# Substitutions in a minibinder against mimivirus protein R708

The target is R708, an uncharacterized phosphoglycerate mutase family protein from Acanthamoeba polyphaga mimivirus: MVRVKIIRHSERLDYTNPLYWLICFGHYWADSPLTKHGYEIAKKKGKELAESGFNPKYIYTSPYSRTMATATEIKTVFPNSHLVIEYLLAEYQPYFKHKINLYPDGIPTEFNGQETEFNYPETKSKFRERVEFIITKLIENNDEDIVIVTHGELLKVYIDYIQSIYPDLLLDSKVTPYLTTLSFEFDKKRDMIIEESVNIDFSN

The starting design is a 93-residue minibinder: SPELMRQLKDFVPYIADRLGFDAEEFLSEILKNMTPKEIEDLIDYFFDGNDKIPGKEFFKKTAGRKLLQVLLKLMKKYGGDPKQIKIAEEFLQ

Folding the sequences together gives this model.
Amino acid sequence: MVRVKIIRHSERLDYTNPLYWLICFGHYWADSPLTKHGYEIAKKKGKELAESGFNPKYIYTSPYSRTMATATEIKTVFPNSHLVIEYLLAEYQPYFKHKINLYPDGIPTEFNGQETEFNYPETKSKFRERVEFIITKLIENNDEDIVIVTHGELLKVYIDYIQSIYPDLLLDSKVTPYLTTLSFEFDKKRDMIIEESVNIDFSN
Amino acid sequence: SPELMRQLKDFVPYIADRLGFDAEEFLSEILKNMTPKEIEDLIDYFFDGNDKIPGKEFFKKTAGRKLLQVLLKLMKKYGGDPKQIKIAEEFLQ
Repeated sequence: MVRVKIIRHSERLDYTNPLYWLICFGHYWADSPLTKHGYEIAKKKGKELAESGFNPKYIYTSPYSRTMATATEIKTVFPNSHLVIEYLLAEYQPYFKHKINLYPDGIPTEFNGQETEFNYPETKSKFRERVEFIITKLIENNDEDIVIVTHGELLKVYIDYIQSIYPDLLLDSKVTPYLTTLSFEFDKKRDMIIEESVNIDFSN
Repeated sequence: SPELMRQLKDFVPYIADRLGFDAEEFLSEILKNMTPKEIEDLIDYFFDGNDKIPGKEFFKKTAGRKLLQVLLKLMKKYGGDPKQIKIAEEFLQ
């Protein structure tokens, strides 16, 4: 049984304080950092997970600064966990190729993983295929609790995927606030998500 | 150049969305108020600039100051956040 938490990144600076962000971080304009409050509520989310008895071996993250920072804050509560960058957890990007090199001196040493080729622009259909593929792969590679830190559109797509499997659950994917957490258990012997384990927490 | 215009057309809507501007008006104001060289400097900063100059330094140069003046004009027109308008005004002094 694999217990899975899929979490949208914390509060992003570019929508919260756009002019400050542009002046101070404009050379990273396509890759907003978290706000100071975003760091605080990301750590709070990690504490909530620990209090519920969750104990991840791996914390996977998209390569964007905001998801990496969110994952790092969650890790502070799980010191024995390992941070892993997974490029296929990246957000839906239909319009343009952009630079996401957040670490001009290389990926920080506390992160494991390697760059995976990713093609922009993508169709919504290709994005759905990528989302199902990467979440399935991460579950198949694990036998213990895992955290997956990602983005709003990716989370919506996966919620919709679960809803298509279990139409009676009546899941809501229309709004995924910062730190929205999709939780479920996966039975690897039956190759299925356990319907009664599915939960979405919209609080932050 | 065509590549410069493409990069500008990618940048403009991204910024306009966050500041609440009309993207076509923002693009028009950039083209009206900035020379091709200044637009080139703007694109170099935003697309290639993480090793070149700090953001505060860029916004003191001619291209950065003109961009900030355009942003300030549009923020005032569209009722932008008064705290952000004050920051921009102080920076331009």

The site centers on a short target helix that displays the hydrophobic residues Pro18, Leu19, Trp21, Leu22 and Ile23. Neighboring target loops contribute Asp14, Tyr15, Gly26, His27, Trp29 and Phe96. All structures here are modeled, so read every effect on binding as a prediction rather than a measurement.

Each step makes substitutions in the running best, initially the starting design. Residues belong to the binder unless identified as the target's.

1. After Asp10Val + Phe11Met + Leu68Met + Ala88Tyr, predicted binding deteriorates sharply. Asp10 and Phe11 originally rest against target Phe96 and Trp29, while Leu68 and Ala88 graze the target helix. The variant has no reliable placement on the target, so the loss cannot be traced to any one substitution.

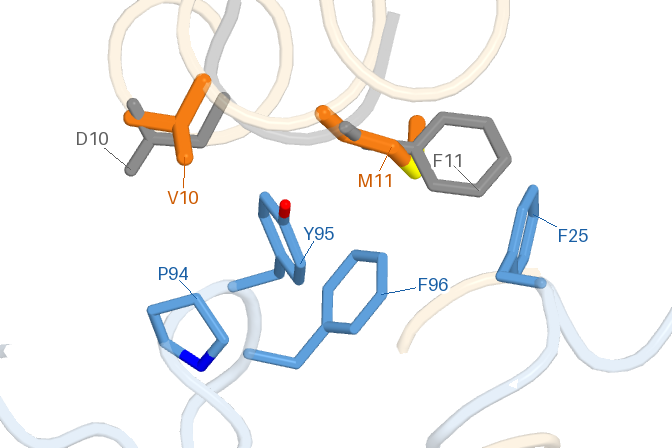
Phe11Met and Asp10Val near target Phe25, Pro94, Tyr95 and Phe96, with the old binder laid onto the new pose (old side chains gray, new ones orange, target residues blue). In every panel, a dashed line is a polar contact in that particular model; a bond that most other predictions lack is treated as absent in the text.

2. With Phe11Leu + Asp17Asn, the computed affinity falls steeply. Asp17 ordinarily lies against target Tyr15 and hydrogen-bonds to it; asparagine keeps its shape but removes its charge. The side chain facing target Trp29 also shrinks, and without a trustworthy model of the complex this step cannot separate the two effects.

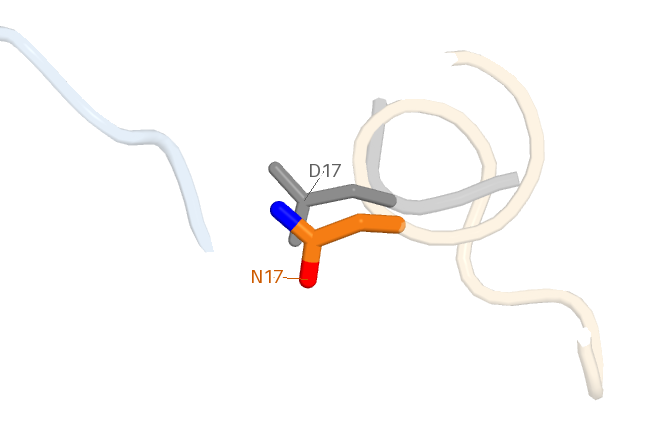
Asp17Asn, with the old binder laid onto the new pose and no target residue near enough to draw.

3. In the Tyr45Leu + Phe46Gln variant, the modeled interaction is greatly weakened. In the starting design, Tyr45 covers target Gly26 and His27, and Phe46 sits among target Leu22, Gly26 and Trp29. Removing both rings plausibly leaves this patch poorly covered, although the new arrangement is too uncertain to inspect.

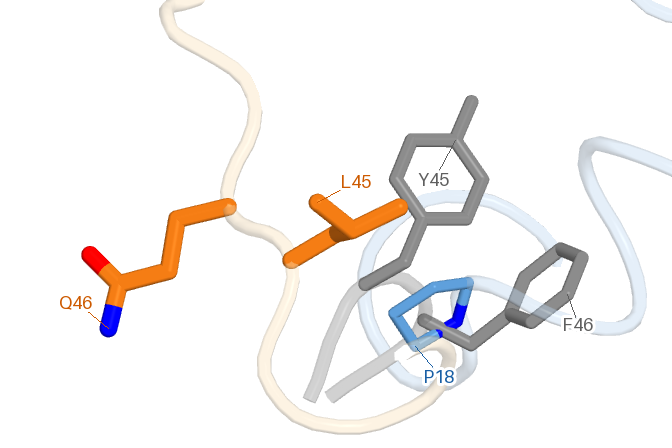
Phe46Gln and Tyr45Leu with target Pro18, the old binder superposed on the new pose.

4. The binder is changed by Phe11Leu alone, and predicted binding is enhanced. Leucine keeps the contact with target Trp29, so a ring seems unnecessary here. Elsewhere, Gln84 gains a hydrogen bond to target Asn17 and Ile15 leaves target Trp21. This variant becomes the running best, and it points to Asp17Asn as the likely problem in step 2.

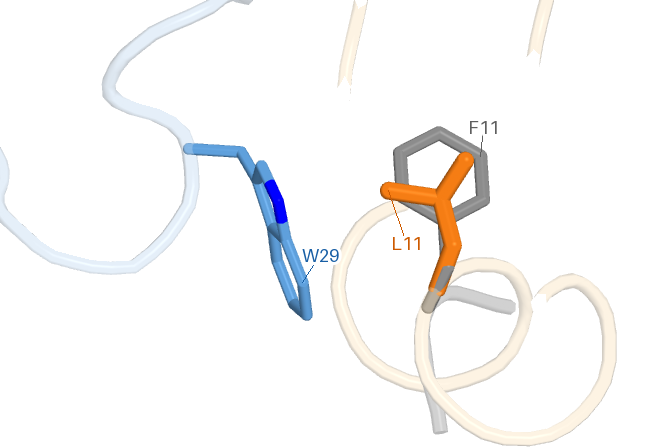
Phe11Leu beside target Trp29.

5. After Leu11Pro + Asp17Asn + Lys52Thr + Ala88Leu, modeled binding deteriorates severely. No dependable complex emerges. Proline could disrupt the binder's first helix where it meets target Trp29, and the suspect Asp17Asn is present again, but neither effect is isolated.

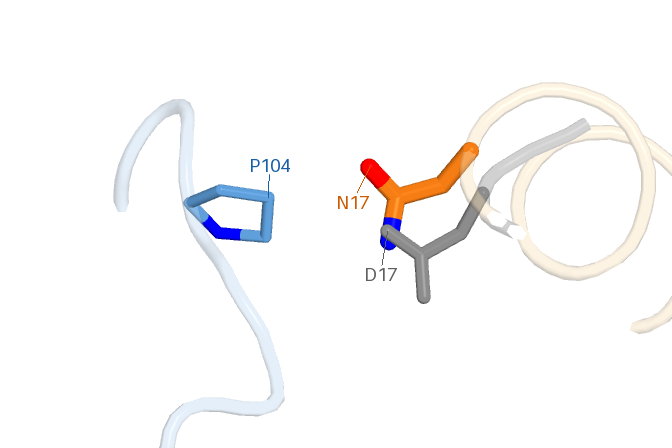
Asp17Asn with target Pro104, the old binder superposed on the new pose.

6. With Lys52Thr alone, the expected affinity falls a long way. Lys52 lies in a loop and has no lasting contact with the target, yet the variant cannot be placed with any certainty. The contacts do not explain this loss, and the same substitution may have contributed to step 5.

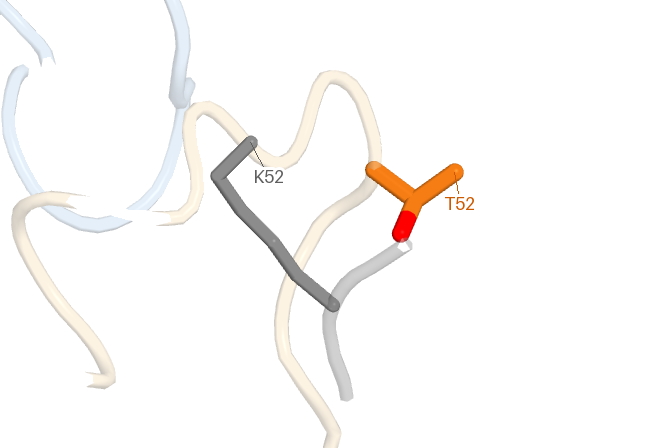
Lys52Thr, with the old binder overlaid on the new pose and no target residue within drawing distance.

7. In the Asp10Ile + Arg18Leu + Lys56Pro + Lys61Thr variant, the predicted interaction is preserved. Arg18 gives up a salt bridge to target Asp14 and a hydrogen bond to target Tyr15, but its replacement avoids the like charge of target Arg12 and reaches target Pro18 and Leu22. Ile10 and Pro56 add nonpolar contacts, while Tyr14 loses some. Gains and losses may cancel, and the running best is unchanged.

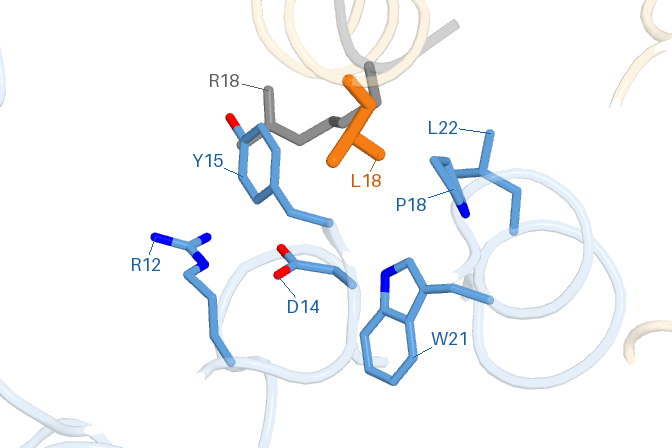
Arg18Leu among target Arg12, Asp14, Tyr15, Pro18, Trp21 and Leu22.

8. The binder is changed by Asp10Ile + Ile53Thr, with no net effect on computed binding. Ile10 settles against target Tyr95 and Phe96, and Thr53 brushes target His27, which gains hydrogen bonds with Tyr45 and Asp51. Perhaps offsetting this, Tyr14 loses its hydrogen bond to the backbone of target Trp29 and its contact with target Ala30 and Phe96. The pair is not kept.

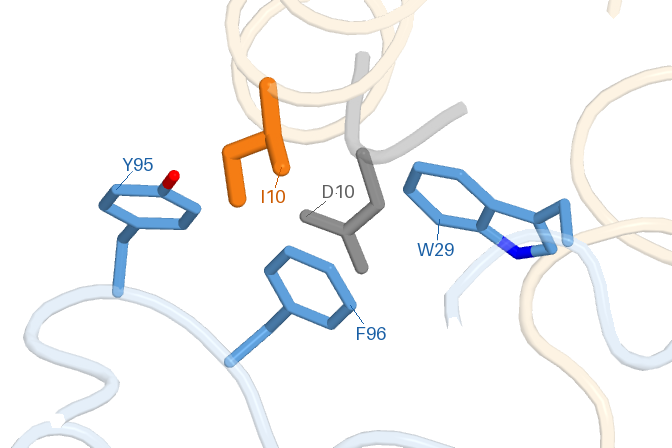
Asp10Ile near target Trp29, Tyr95 and Phe96.

9. After Tyr14Phe + Leu19Phe + Glu25Asp + Phe47Gln, predicted binding remains comparable. Phe14 still meets target Trp21, Trp29 and Ala30, but lacks the hydroxyl needed for the hydrogen bond. Phe19 extends to target Leu22, whereas Gln47 gives up the contact with target Trp29. The exchange appears even, and the running best stands.

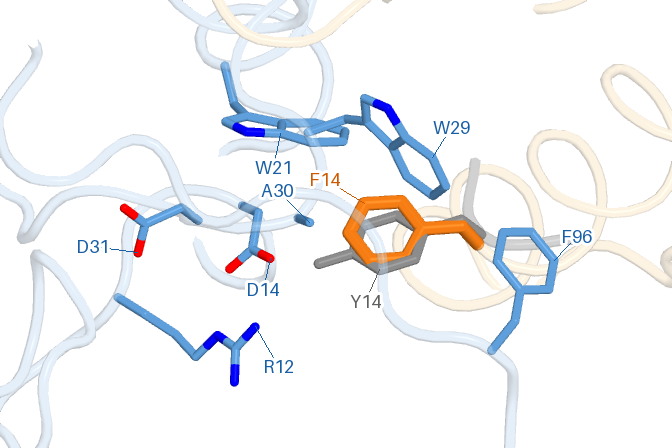
Tyr14Phe among target Arg12, Asp14, Trp21, Trp29, Ala30, Asp31 and Phe96.

10. With Tyr45Phe + Lys56Pro, the modeled affinity rises. Phe45 covers target Gly26 and His27 as tyrosine did, suggesting that the ring matters more than the hydroxyl. Pro56, which has no backbone NH, trades a backbone hydrogen bond with target Ile23 for nonpolar contact with that residue, and may also stiffen the binder locally. Both substitutions join the running best, their separate contributions unknown.

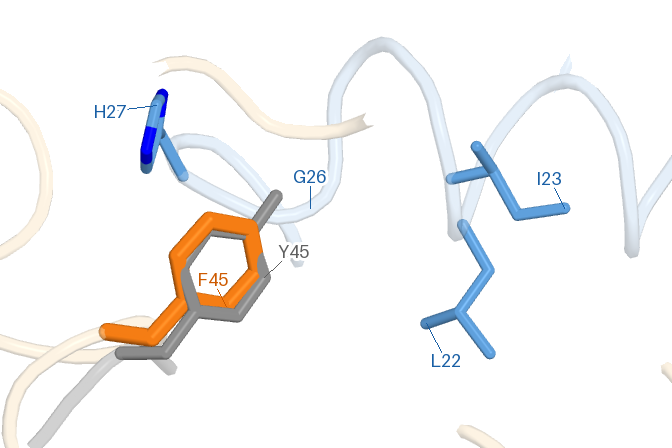
Tyr45Phe beside target Leu22, Ile23, Gly26 and His27.

11. In the Asp10Ile + Leu19Phe + Glu25Asp + Ile87Glu variant, the computed interaction is about as strong as before. Ile10 leans on target Phe96, while Phe19 this time meets only target Pro18 and Leu19, as leucine did. The charged Glu87 loses isoleucine's contact with target Leu19, and Gln84 loses its hydrogen bonds to the target, possibly canceling gains elsewhere. Nothing is carried forward.

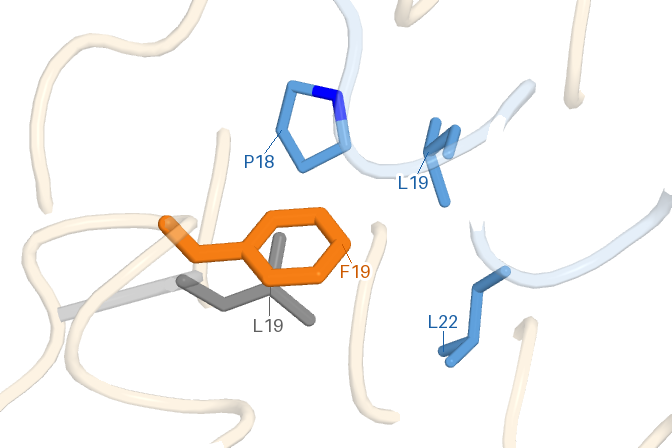
Leu19Phe near target Pro18, Leu19 and Leu22.

12. The binder is changed by Phe46Glu + Gly49Thr + Pro56Phe + Phe59Tyr, and a large impairment of binding is predicted. In the running best, Phe46, Pro56 and Phe59 together cover target Leu22 and Ile23. A charge at position 46 or a hydroxyl at 59 could be costly to bury against that hydrophobic surface, but there is no credible bound structure to check.

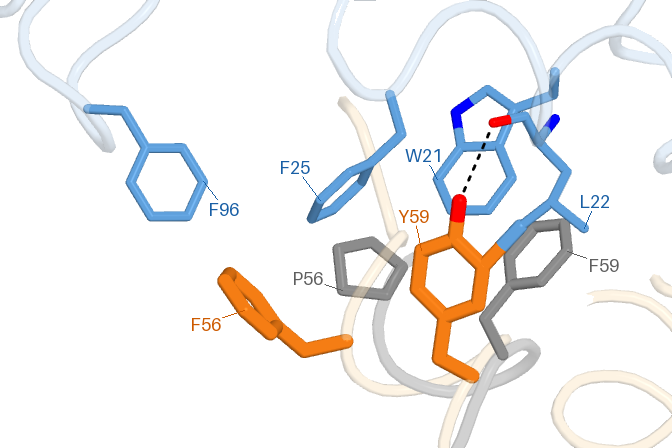
Phe59Tyr and Pro56Phe with target Trp21, Leu22, Phe25 and Phe96, the old binder overlaid on the new pose.

13. After Leu19Phe + Pro36Leu + Ile53Thr + Leu67Phe, predicted binding improves. Phe19 spans target Pro18, Leu19 and Leu22; Leu71 now also meets target Leu22, and Phe67 grazes it. The backbone of Thr53 hydrogen-bonds to target His27, while Leu36 makes no persistent contact. Fuller burial of target Leu22 may help, although Leu19Phe and Ile53Thr each appeared earlier in neutral combinations. All four substitutions enter the running best.

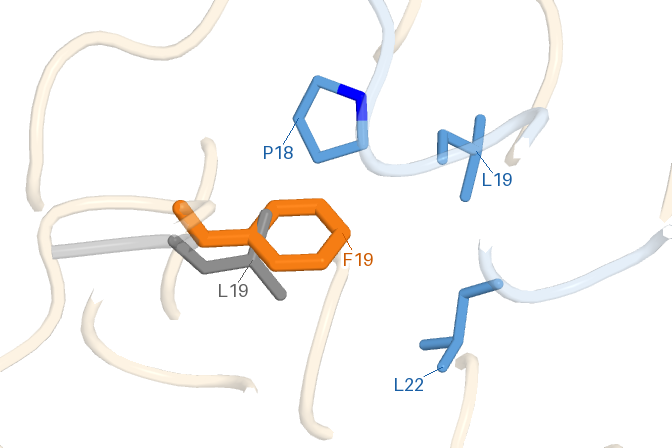
Leu19Phe alongside target Pro18, Leu19 and Leu22.

14. With Pro56Val + Ile87Phe, the expected affinity falls slightly. Val56 restores the backbone hydrogen bond to target Ile23, and the bulkier Phe87 shifts from target Leu19 to Ile23. Thr53 loses its bond to target His27, one possible reason why the recovered bond brings no overall benefit. The variant is set aside.

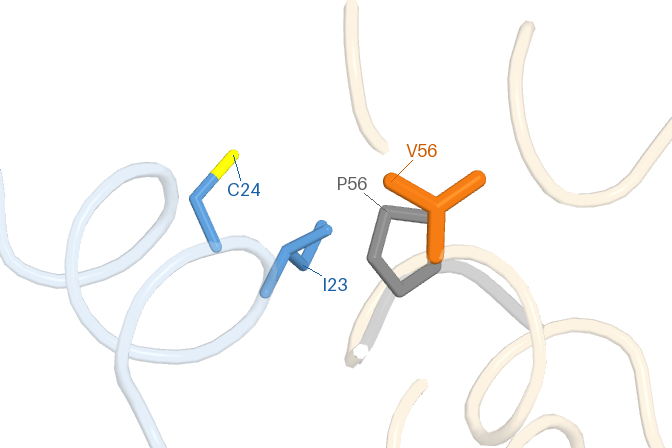
Pro56Val beside target Ile23 and Cys24.

15. In the Leu11Trp variant, the modeled interaction is preserved. Tryptophan rests against target Trp29, as phenylalanine and leucine both do. Since leucine outperforms phenylalanine in step 4 and matches tryptophan here, size alone does not seem to govern this position. Leu11 stays.

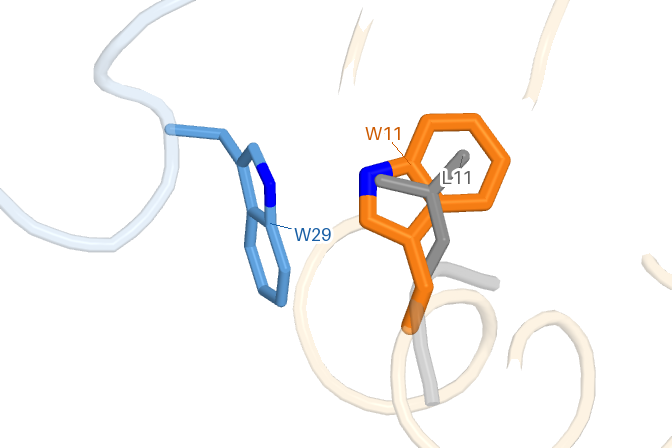
Leu11Trp beside target Trp29.

16. The binder is changed by Phe67Leu, and no net effect on binding is predicted. This reversal removes the ring's light touch on target Leu22, along with the contact that Leu71 makes there. The gain in step 13 therefore probably owes more to the other substitutions in that set. The running best retains Phe67.

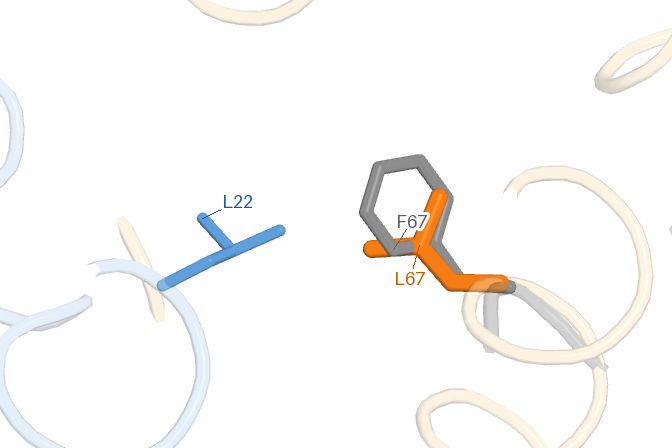
Phe67Leu near target Leu22.

17. After Tyr14Trp + Phe45Tyr + Phe46Ile + Thr53Tyr, computed binding deteriorates greatly. Trp14 keeps target Trp29 but exchanges target Trp21 and Ala30 for Gln93 and Phe96. Ile46 no longer reaches target Leu22 or Gly26, and Leu11, Ile15 and Pro56 also lose hydrophobic contacts. Tyr53 lacks the bond to target His27, and new hydrogen bonds from Tyr45 and Asn50 apparently cannot compensate. The variant is dropped.

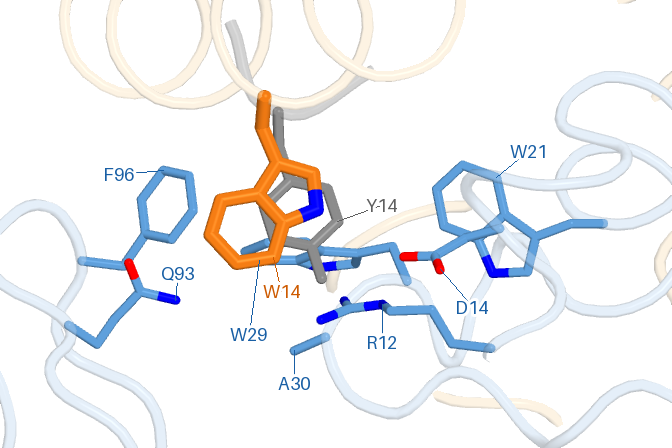
Tyr14Trp among target Arg12, Asp14, Trp21, Trp29, Ala30, Gln93 and Phe96.

The best design overall comes from step 13 and is predicted to bind far better than the start, with a confidently modeled interface. It carries Phe11Leu + Leu19Phe + Pro36Leu + Tyr45Phe + Ile53Thr + Lys56Pro + Leu67Phe.

Its sequence is: SPELMRQLKDLVPYIADRFGFDAEEFLSEILKNMTLKEIEDLIDFFFDGNDKTPGPEFFKKTAGRKFLQVLLKLMKKYGGDPKQIKIAEEFLQ

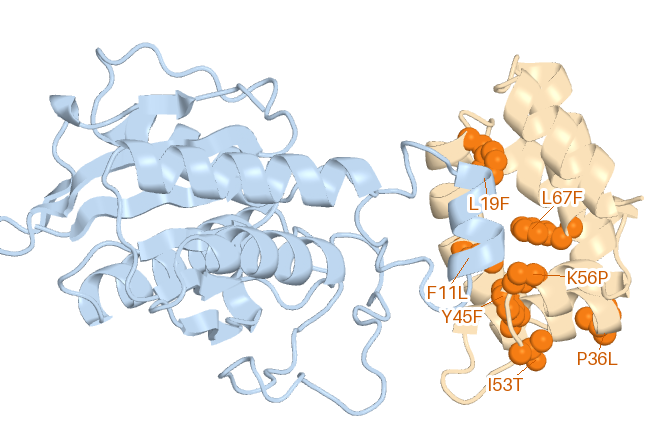
The final complex, with the target pale blue, the binder pale orange and the side chains that differ from the start as orange spheres.

For this target, the predictions favor broad hydrophobic coverage of the short helix and the neighboring Trp29. Binder Phe19, Pro56, Phe59 and Ile87 supply nonpolar surface for target Pro18, Leu19, Leu22 and Ile23. Target Trp29 is well served by leucine or tryptophan at binder position 11, a tyrosine-sized ring at 14 and phenylalanine at 46. Binder Phe45 covers target Gly26 and His27 without needing a hydroxyl.

Around this core, the favored design has Asp17 hydrogen-bonded to target Tyr15, Gln84 to the backbone of target Leu19, and the binder backbone at positions 45, 51 and 53 to target His27. The salt bridge from Arg18 to target Asp14 appears exchangeable for nonpolar contact, at least in combination with other changes.

The predictions argue against Asp17Asn, and against Lys52Thr even though Lys52 makes no stable contact. They also suggest keeping Phe46 and avoiding proline at position 11: every variant that departs from either choice is predicted to bind far worse, though each also carries other substitutions.